# A nanobody against dihydroneopterin aldolase

The starting design is a nanobody (VHH) that lays its three CDR loops and part of its framework against a largely helical surface of dihydroneopterin aldolase from Rhodospirillales. Every structure here, and every verdict on whether binding rises, falls or holds, is computed rather than measured.

Target sequence: MRIMDQKIILQRMVVDCQIGIHPHEKAGPQAITVDVTLGLSASLAAQNDDILTTVDYDQVWNGVHELVKARPYNLQETLCAAIAELCLALDNVDQVWVRTGKPDIYPDCESISYQLHALADAAAGS

Starting nanobody: QVQLVETGGGLVQPGGSLRLSCTASGFTNNKYVKTWYRQAPGKQRELVAVILILLGFTNYTDSVRGRFTISRDNTKNMVYLQMNSLKPEDTAVYYCNVNFSDSWGQGTQVTVSS

Folding the sequences together gives this model.
């Protein structure tokens, strides 16, 4: 068996975040969704069922909650970039996909979302 | 193993300044997100400041914005918190952290009192 692609997905975290530029958005937090997909290093293999040989996604979950509580954001782009840097700081994470969504903006849209895909600088050389 | 050592706390008058330092060891690279937290008696530990190395920007909780500055020295693997215009409500034990982990040092006490 040859594993070609490994990901850890934190799917649809719902968090309260003060985000946006409109006056009603600055008045308080709103519920947003956060999706994070961690692209693992190609050389990573879980061995002996050992947490030290994989990615500690608790740090991602903790970091997302702390970043959204830290301060208001104007743009989803800024929050997504902060979450991406958090993820790429982890050992064994080569790339990340981050999406945030505002589900309550328009009555006929499920959500307004921003998504980015980021690579670790060393990923281009591996 | 990550080991964190906070220094630079002390007793200071309102309006005074302190500079906290954090030495972090046991890292395999220098990309770690670095943070400062504080915990006042009877309160939960709260985030104070974060530095994002790749984006090159900082973020602060509202109560300290404009008064506190987080910075780093990668050559010495140090992170700092410069605290200016200190107020009694800044009295707390201050902790540094990396990557929002569960690893904590003993912290450094900051007391702002006349």
């Amino acid at each position: 068996m040859r594993i070609m692609d490994q990901k850890i997905i934190l799917q649809r975290m719902v968090v309260d975040c003060q985000i946006g530029i409109h006056p009603h958005e600055k008045a308080g937090p709103q519920a947003i969704t956060v999706d994070v997909t961690l692209g693992l290093s190609a050389s990573l293999a879980a061995q002996n069922d050992d947490i030290l040989t994989t990615v500690d996604y608790d740090q991602v979950w903790n970091g997302v909650h702390e970043l959204v509580k830290a301060r208001p954001y104007n743009l989803q782009e800024t929050l997504c970039a902060a979450i991406a840097e958090l993820c790429l700081a982890l050992d064994n994470v080569d790339q990340v996909w981050v999406r945030t969504g505002k589900p309550d903006i328009y009555p006929d849209c499920e959500s307004i979302s921003y998504q980015l895909h980021a690579l670790a600088d060393a990923a281009a050389g591996s | 193993q990550v080991q964190l050592v906070e220094t630079g706390g002390g007793l200071v008058q309102p309006g005074g300044s302190l500079r906290l330092s954090c030495t972090a060891s046991g890292f395999t690279n220098n990309k770690y997100v670095k943070t400062w937290y504080r915990q006042a008696p009877g309160k939960q530990r709260e985030l104070v400041a974060v530095i994002l190395i790749l984006l090159g920007f900082t973020n602060y909780t509202d109560s300290v914005r404009g008064r506190f500055t987080i910075s780093r020295d990668n050559t010495k693997n140090m992170v700092y918190l410069q605290m200016n215009s200190l107020k009694p409500e800044d009295t707390a034990v201050y902790y540094c952290n990396v990557n929002f982990s569960d690893s904590w040092g003993q912290g450094t006490q900051v007391t702002v009192s006349s």

Numbering runs sequentially along each chain and follows no antibody scheme. In CDR3, Phe100 sits among target Asn62, Gly63, Glu66, Leu67 and Leu86. In CDR2, Leu52 rests against target Ala82 and Glu85, and the backbone of Ile53, Leu54 and Leu55 hydrogen-bonds to that glutamate. In CDR1, Thr28 and Asn29 hydrogen-bond to target Asp91, while Lys31 and Val33 meet target Ala89 and Leu86. Binder Tyr37, Leu47 and Asn59 lie against target Glu66, Ala70 and Arg71, respectively.

Each variant is built from, and compared with, the best design so far, called the baseline.

## CDR1 and its neighbors

The binder bearing Thr28 to His, Val33 to Thr, Phe57 to Trp and Asn99 to Tyr is predicted to underperform the baseline. It cannot be placed reliably on the target, so its contacts are unknown. The replacements alter a hydrogen-bond partner of target Asp91, put a hydroxyl where valine meets target Leu86, and enlarge two lightly engaged side chains. Any of these could contribute.

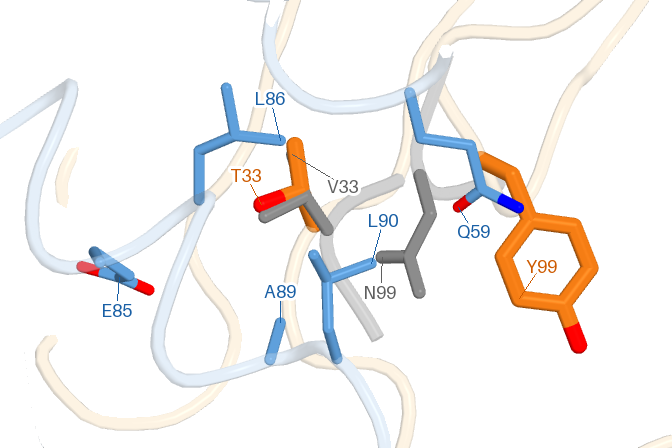
Asn99 to Tyr and Val33 to Thr are laid onto the baseline pose, with old side chains gray, new ones orange, and target residues including Gln59, Glu85 and Leu86 blue. Dashes in these pictures mark polar contacts in a single prediction; some don't hold up in repeat predictions, and the text doesn't count them.

When Thr28 to Ile, Val33 to Asp, Leu52 to Met and Asp102 to Ser are introduced, predicted binding is essentially unchanged, and the baseline stays. The pose shifts, however. Met52 reaches target Leu67 and Arg71, Ile28 and Asp33 find no lasting partner, and hydrogen bonds to target Asp91 and Glu85 are lost. A similar outcome can conceal a different arrangement.

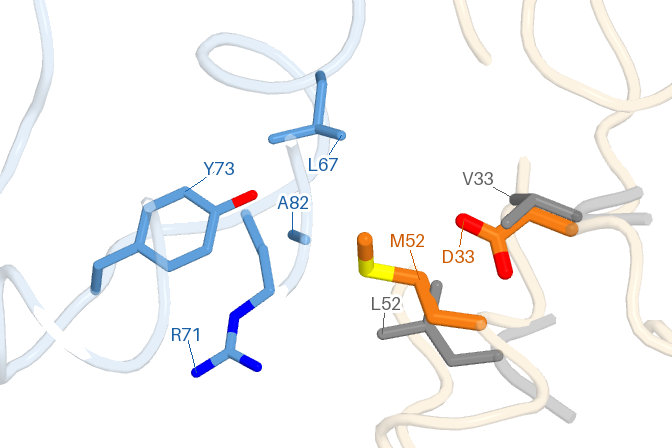
Leu52 to Met and Val33 to Asp appear near target Leu67, Arg71, Tyr73 and Ala82, with the old binder laid onto the new pose.

When Tyr32 to Phe is applied, binding should persist about unchanged, and the replacement is not kept. Without its hydroxyl, the ring still grazes target Ala89 but no longer Asp91. Framework contacts from Tyr37 and Leu47 also drop away at no evident cost.

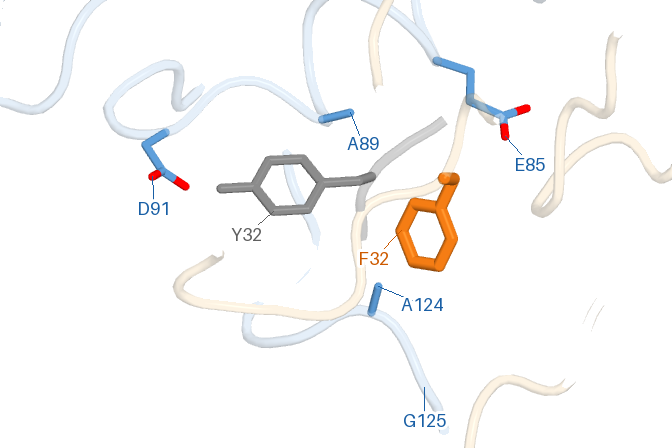
Tyr32 to Phe is shown with target Glu85, Ala89, Asp91, Ala124 and Gly125.

## CDR2 and CDR3 against the helices

The binder with Ile53 to Pro is predicted to outbind the baseline and takes its place. Proline has no backbone NH to donate, and this position's hydrogen bond to target Glu85 gives way to a faint contact. Binder Asn29 and Leu47 lose contacts too, so the contacts do not explain the gain. Proline may instead stiffen CDR2 in a useful shape.

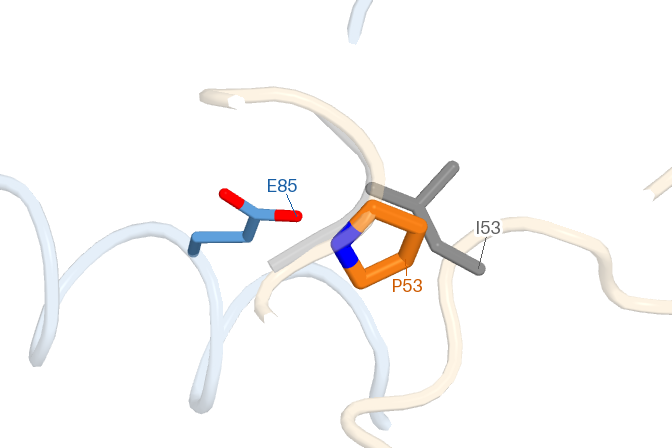
Ile53 to Pro is shown beside target Glu85.

The Phe100 to Leu variant has far worse predicted binding than the baseline, and no dependable pose emerges. Phenylalanine spans target Asn62, Gly63, Glu66, Leu67 and Leu86, where the glycine leaves room on the helix surface. Leucine is also hydrophobic, so this site probably needs the breadth and flatness of the ring.

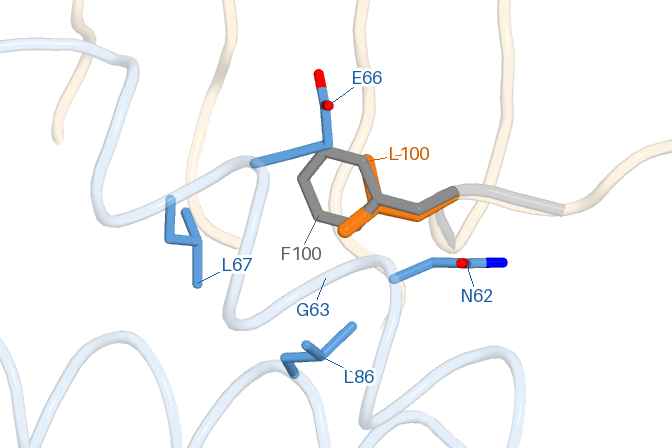
Phe100 to Leu is laid onto the baseline pose among target Asn62, Gly63, Glu66, Leu67 and Leu86.

Leu52 to Phe is predicted to benefit binding, and it joins Pro53 in the baseline. The ring keeps leucine's contacts with target Ala82 and Glu85 and extends to Leu67, plausibly covering more of the nonpolar patch that binder Phe100 also uses. Elsewhere, binder Leu47 regains target Ala70, and binder Asn99 gains hydrogen bonds to target Gln59 and the backbone of Leu86.

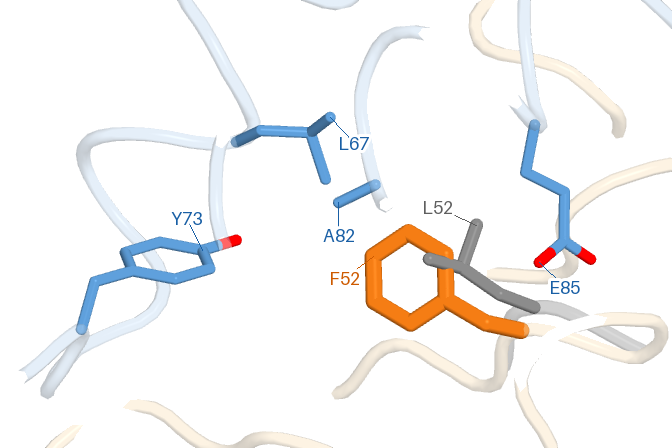
Leu52 to Phe is shown with target Leu67, Tyr73, Ala82 and Glu85.

## Across the three loops

The binder bearing Phe27 to Leu, Phe57 to Tyr, Asn59 to Tyr and Asn99 to Asp is expected to underperform the baseline. Tyr59 preserves the contact with target Arg71, but Tyr57 sits more loosely against target Thr78. Asp99 loses the hydrogen bonds to target Gln59 and Leu86, as might be expected of a carboxylate, which cannot donate them. Bonds regained from CDR1 to target Asp91 apparently do not compensate, though no single replacement can be blamed.

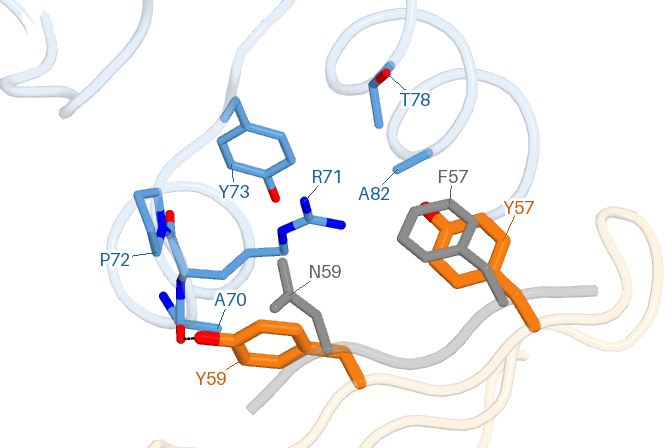
Asn59 to Tyr and Phe57 to Tyr are shown near target Arg71, Tyr73, Thr78 and Ala82.

When Phe27 to Trp, Pro53 to Val, Phe57 to Leu and Asn59 to Thr are introduced, modelled binding weakens. Val53 restores a backbone hydrogen bond to target Glu85, and Thr59 still meets target Arg71. However, Leu57 leaves target Thr78, binder Asn99 loses its bond to target Leu86, and binder Phe100 parts from target Asn62. Recovering a hydrogen bond does not guarantee a net gain.

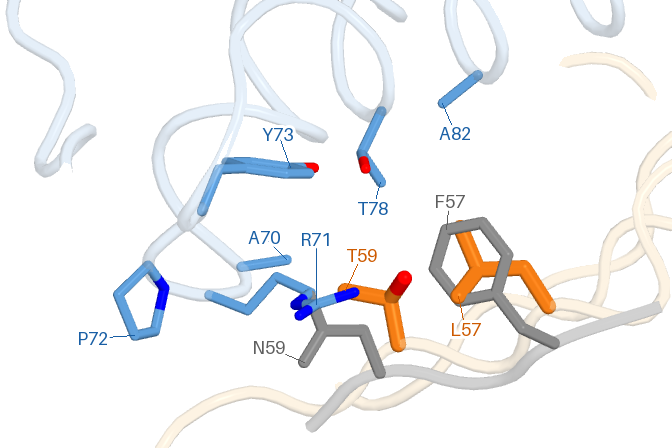
Asn59 to Thr and Phe57 to Leu are shown near target Arg71, Tyr73, Thr78 and Ala82.

When Lys34 to Met is applied, binding is expected to weaken sharply. Neither side chain has a lasting contact with the target, yet binder Lys31 loses its hold on target Leu88 and Ala89, and binder Asn99 loses its bond to target Gln59. The effect appears indirect: Lys34 may help position the loops from within the nanobody.

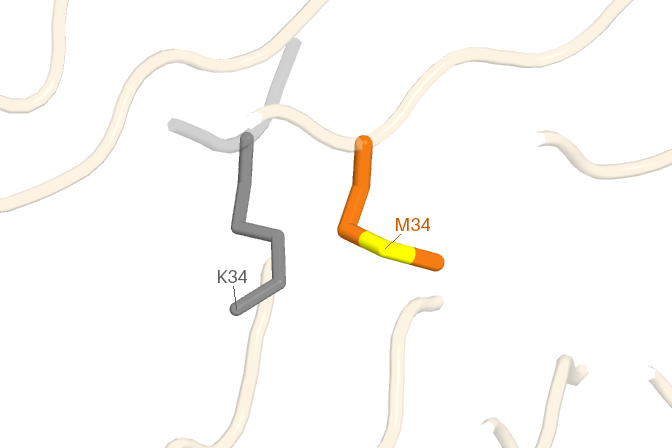
Lys34 to Met is shown with no target residue close enough to draw.

The binder with Pro53 to Leu, Phe57 to Leu, Asn99 to Asp and Phe100 to Gln falls far below the baseline in predicted binding. Its placement is uncertain. It gives up the proline, the ring against target Thr78, the amide bonded to target Gln59 and Leu86, and the ring over target Gly63. The result agrees with the earlier sensitivity of Phe100 without isolating it.

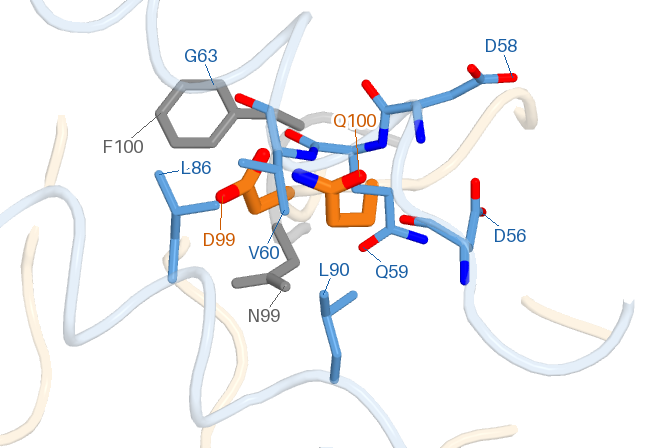
Phe100 to Gln and Asn99 to Asp are laid onto the baseline pose near target Asp58, Gln59, Gly63 and Leu86.

The variant combining Phe52 to Arg, Leu54 to Tyr, Leu55 to Thr and Asn99 to Arg is computed to bind far worse, and it too lacks a trustworthy pose. In the baseline, these CDR2 side chains cover target Leu67, Ala81, Ala82 and Glu85. Charged or polar groups may be costly to bury there, and arginine may be too long for the site of binder Asn99.

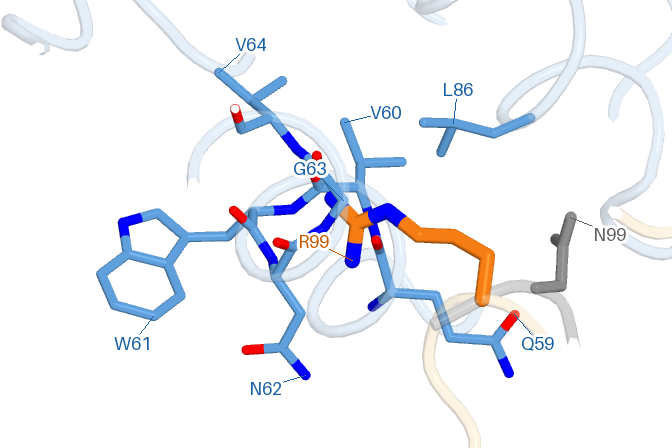
Asn99 to Arg is laid onto the baseline pose near target Gln59, Asn62, Gly63 and Leu86.

## The CDR1 and CDR3 edges

Asn29 to Val is predicted to be strongly detrimental to binding. The asparagine only brushes target Ala89, and the variant cannot be placed with confidence, so contacts offer little explanation. Asparagine can adopt backbone angles that branched valine resists, and CDR1 may depend on such a turn.

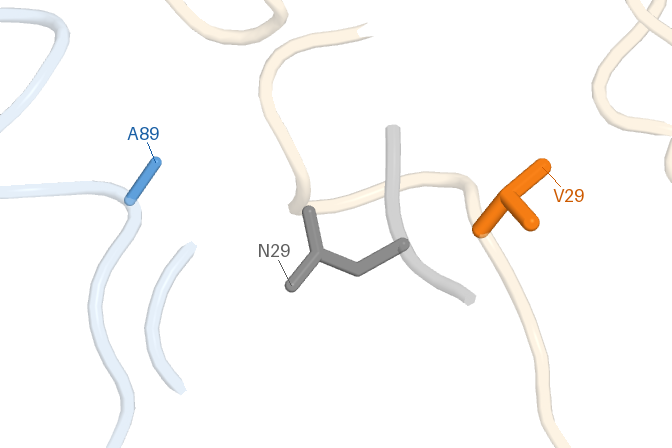
Asn29 to Val is shown beside target Ala89.

The binder bearing Asp102 to Asn is predicted to outperform the baseline, and the replacement is carried forward. Aspartate has no stable partner, whereas asparagine hydrogen-bonds to target Asp58 and Asn62. With almost no change in size, the amide supplies a donor and removes a negative charge that target Asp58 probably repels.

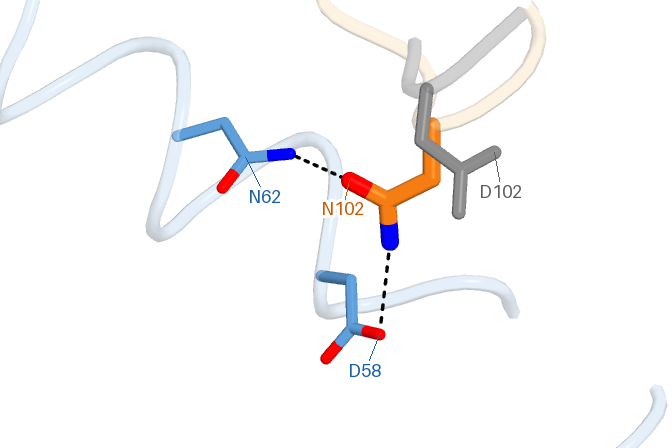
Asp102 to Asn is shown with target Asp58 and Asn62.

When Tyr32 to Phe is introduced into this newer baseline, predicted binding is again essentially unchanged, and tyrosine stays. Either ring makes only a glancing contact with target Ala89, which suggests that the hydroxyl contributes little.

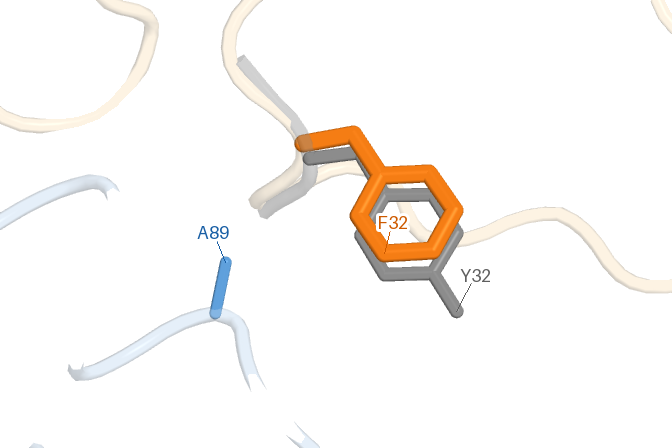
Tyr32 to Phe is shown beside target Ala89.

When Asn102 to His is applied, modelled binding holds about level, and asparagine stays. Histidine leans on target Asn62 without asparagine's hydrogen bonds. Other contacts rearrange: binder Tyr37 gains a hydrogen bond to target Glu66, while binder Asn99 loses its bond to target Gln59. Shedding aspartate's charge may therefore matter more than any particular bond. The earlier Ser102 also shed it, but other replacements and a shifted pose obscure its effect.

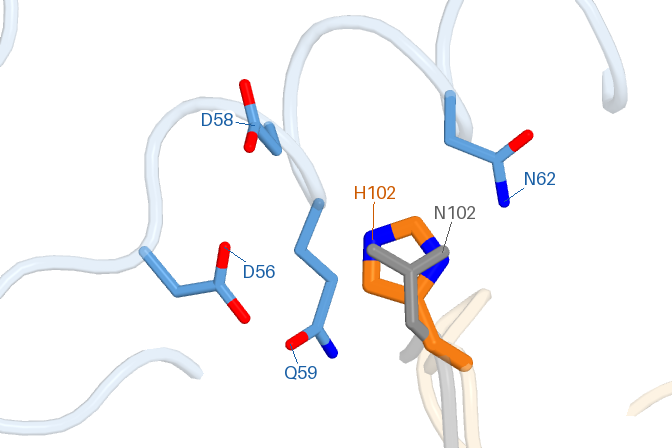
Asn102 to His is shown with target Asp56, Asp58, Gln59 and Asn62.

## CDR1 and CDR2 around target Glu85

The binder with Val33 to Lys is predicted to underperform the baseline by a wide margin, and no reliable pose is found. Valine rests against target Leu86, where a long, charged side chain probably lacks both room and water. The earlier Asp33 variant tolerates a charge here, but in a shifted pose with that residue disengaged.

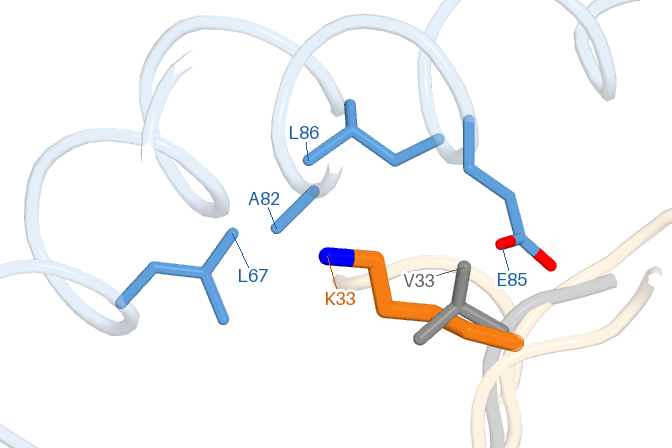
Val33 to Lys is laid onto the baseline pose near target Leu67, Ala82, Glu85 and Leu86.

The variant combining Phe27 to Lys, Asn30 to Ser, Tyr32 to Phe and Leu54 to Val is computed to bind better and becomes the baseline. Lys27 forms a salt bridge with target Asp91, where phenylalanine had no steady partner. Phe32 settles against target Ala89 as binder Lys31 leaves it, and Ser30 stays clear of the target. Val54 preserves both the packing and the backbone hydrogen bond at target Glu85. The salt bridge is a plausible source of the gain, but no variant tests it alone.

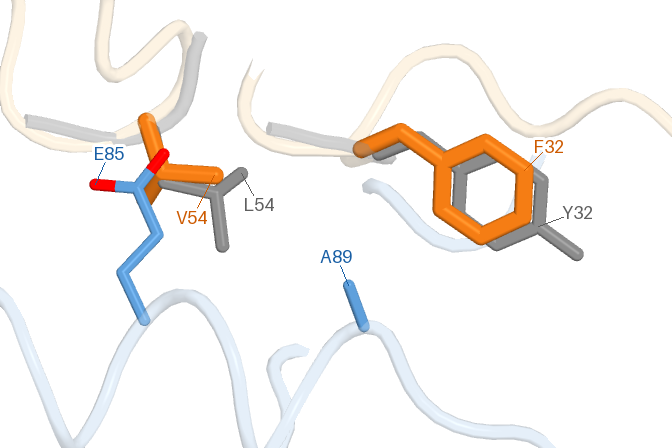
Leu54 to Val and Tyr32 to Phe are shown with target Glu85 and Ala89.

Phe52 to Val is expected to be detrimental to binding. The short side chain still touches target Glu85 but no longer reaches Leu67 or Ala82. New contacts elsewhere, including a salt bridge from binder Lys31 to target Asp121, apparently fall short of replacing them. Taken with the gain from Leu52 to Phe, this suggests that reach across the nonpolar patch matters.

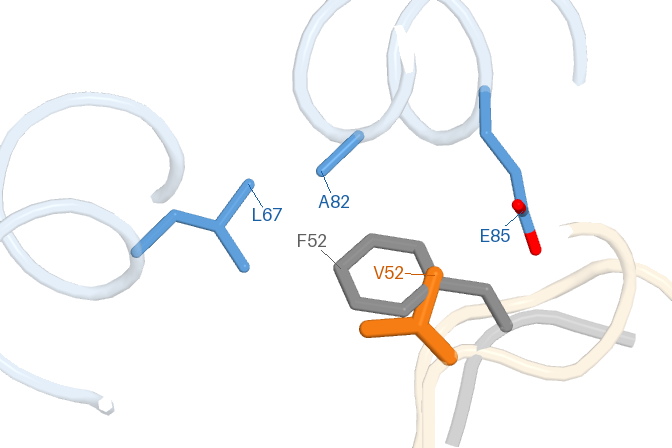
Phe52 to Val is shown with target Leu67, Ala82 and Glu85.

The binder bearing Thr58 to Ser is predicted to perform like the baseline, which is retained. Neither residue engages the target consistently. Neighboring binder Asn59 picks up a contact with target Ala70, without evident benefit.

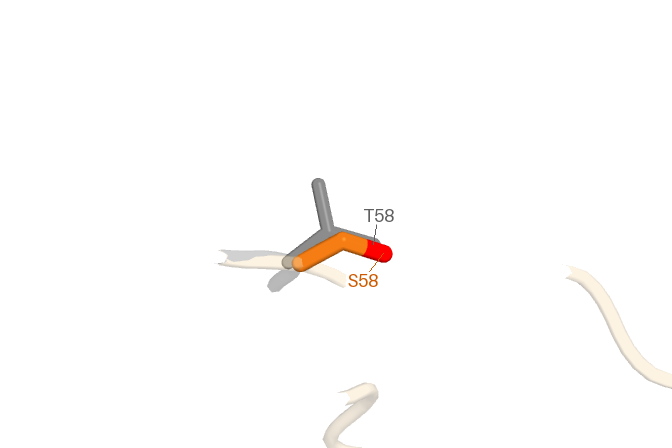
Thr58 to Ser is shown with no target residue close enough to draw.

## The interface as a whole

The best design carries Phe27 to Lys, Asn30 to Ser, Tyr32 to Phe, Leu52 to Phe, Ile53 to Pro, Leu54 to Val and Asp102 to Asn. It is predicted to bind far better than the starting nanobody, and its interface is modelled with confidence.

Final nanobody: QVQLVETGGGLVQPGGSLRLSCTASGKTNSKFVKTWYRQAPGKQRELVAVIFPVLGFTNYTDSVRGRFTISRDNTKNMVYLQMNSLKPEDTAVYYCNVNFSNSWGQGTQVTVSS

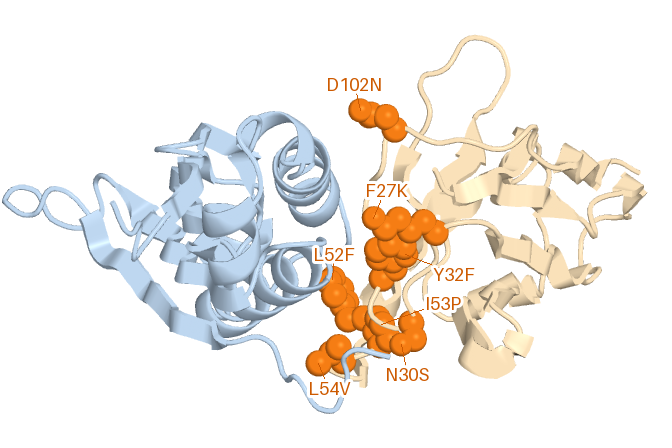
The final complex is shown with the target pale blue, the binder pale orange, and side chains that differ from the start as orange spheres.

The predictions favor a hydrophobic center over target Leu67 and Leu86, with aromatic rings at binder positions 52 and 100 and a compact nonpolar residue at 33. In CDR2, they favor proline at 53, with the backbone of nonpolar residues 54 and 55 hydrogen-bonding to target Glu85.

Around that center, they favor polar groups matched to the target. Binder Asn99 bonds to target Gln59 and the Leu86 backbone, and asparagine or histidine suits binder position 102, near target Asp58 and Asn62. Binder Lys27 opposite target Asp91 belongs to a favorable combination, though its own share is uncertain.

The predictions argue against smaller side chains at binder positions 52 and 100, lysine at 33, and aspartate at 102 and possibly 99. Conservative replacements at 32 and 58 make little difference. Binder Asn29 and Lys34 are best preserved, since a residue with little direct contact can still be critical to predicted binding.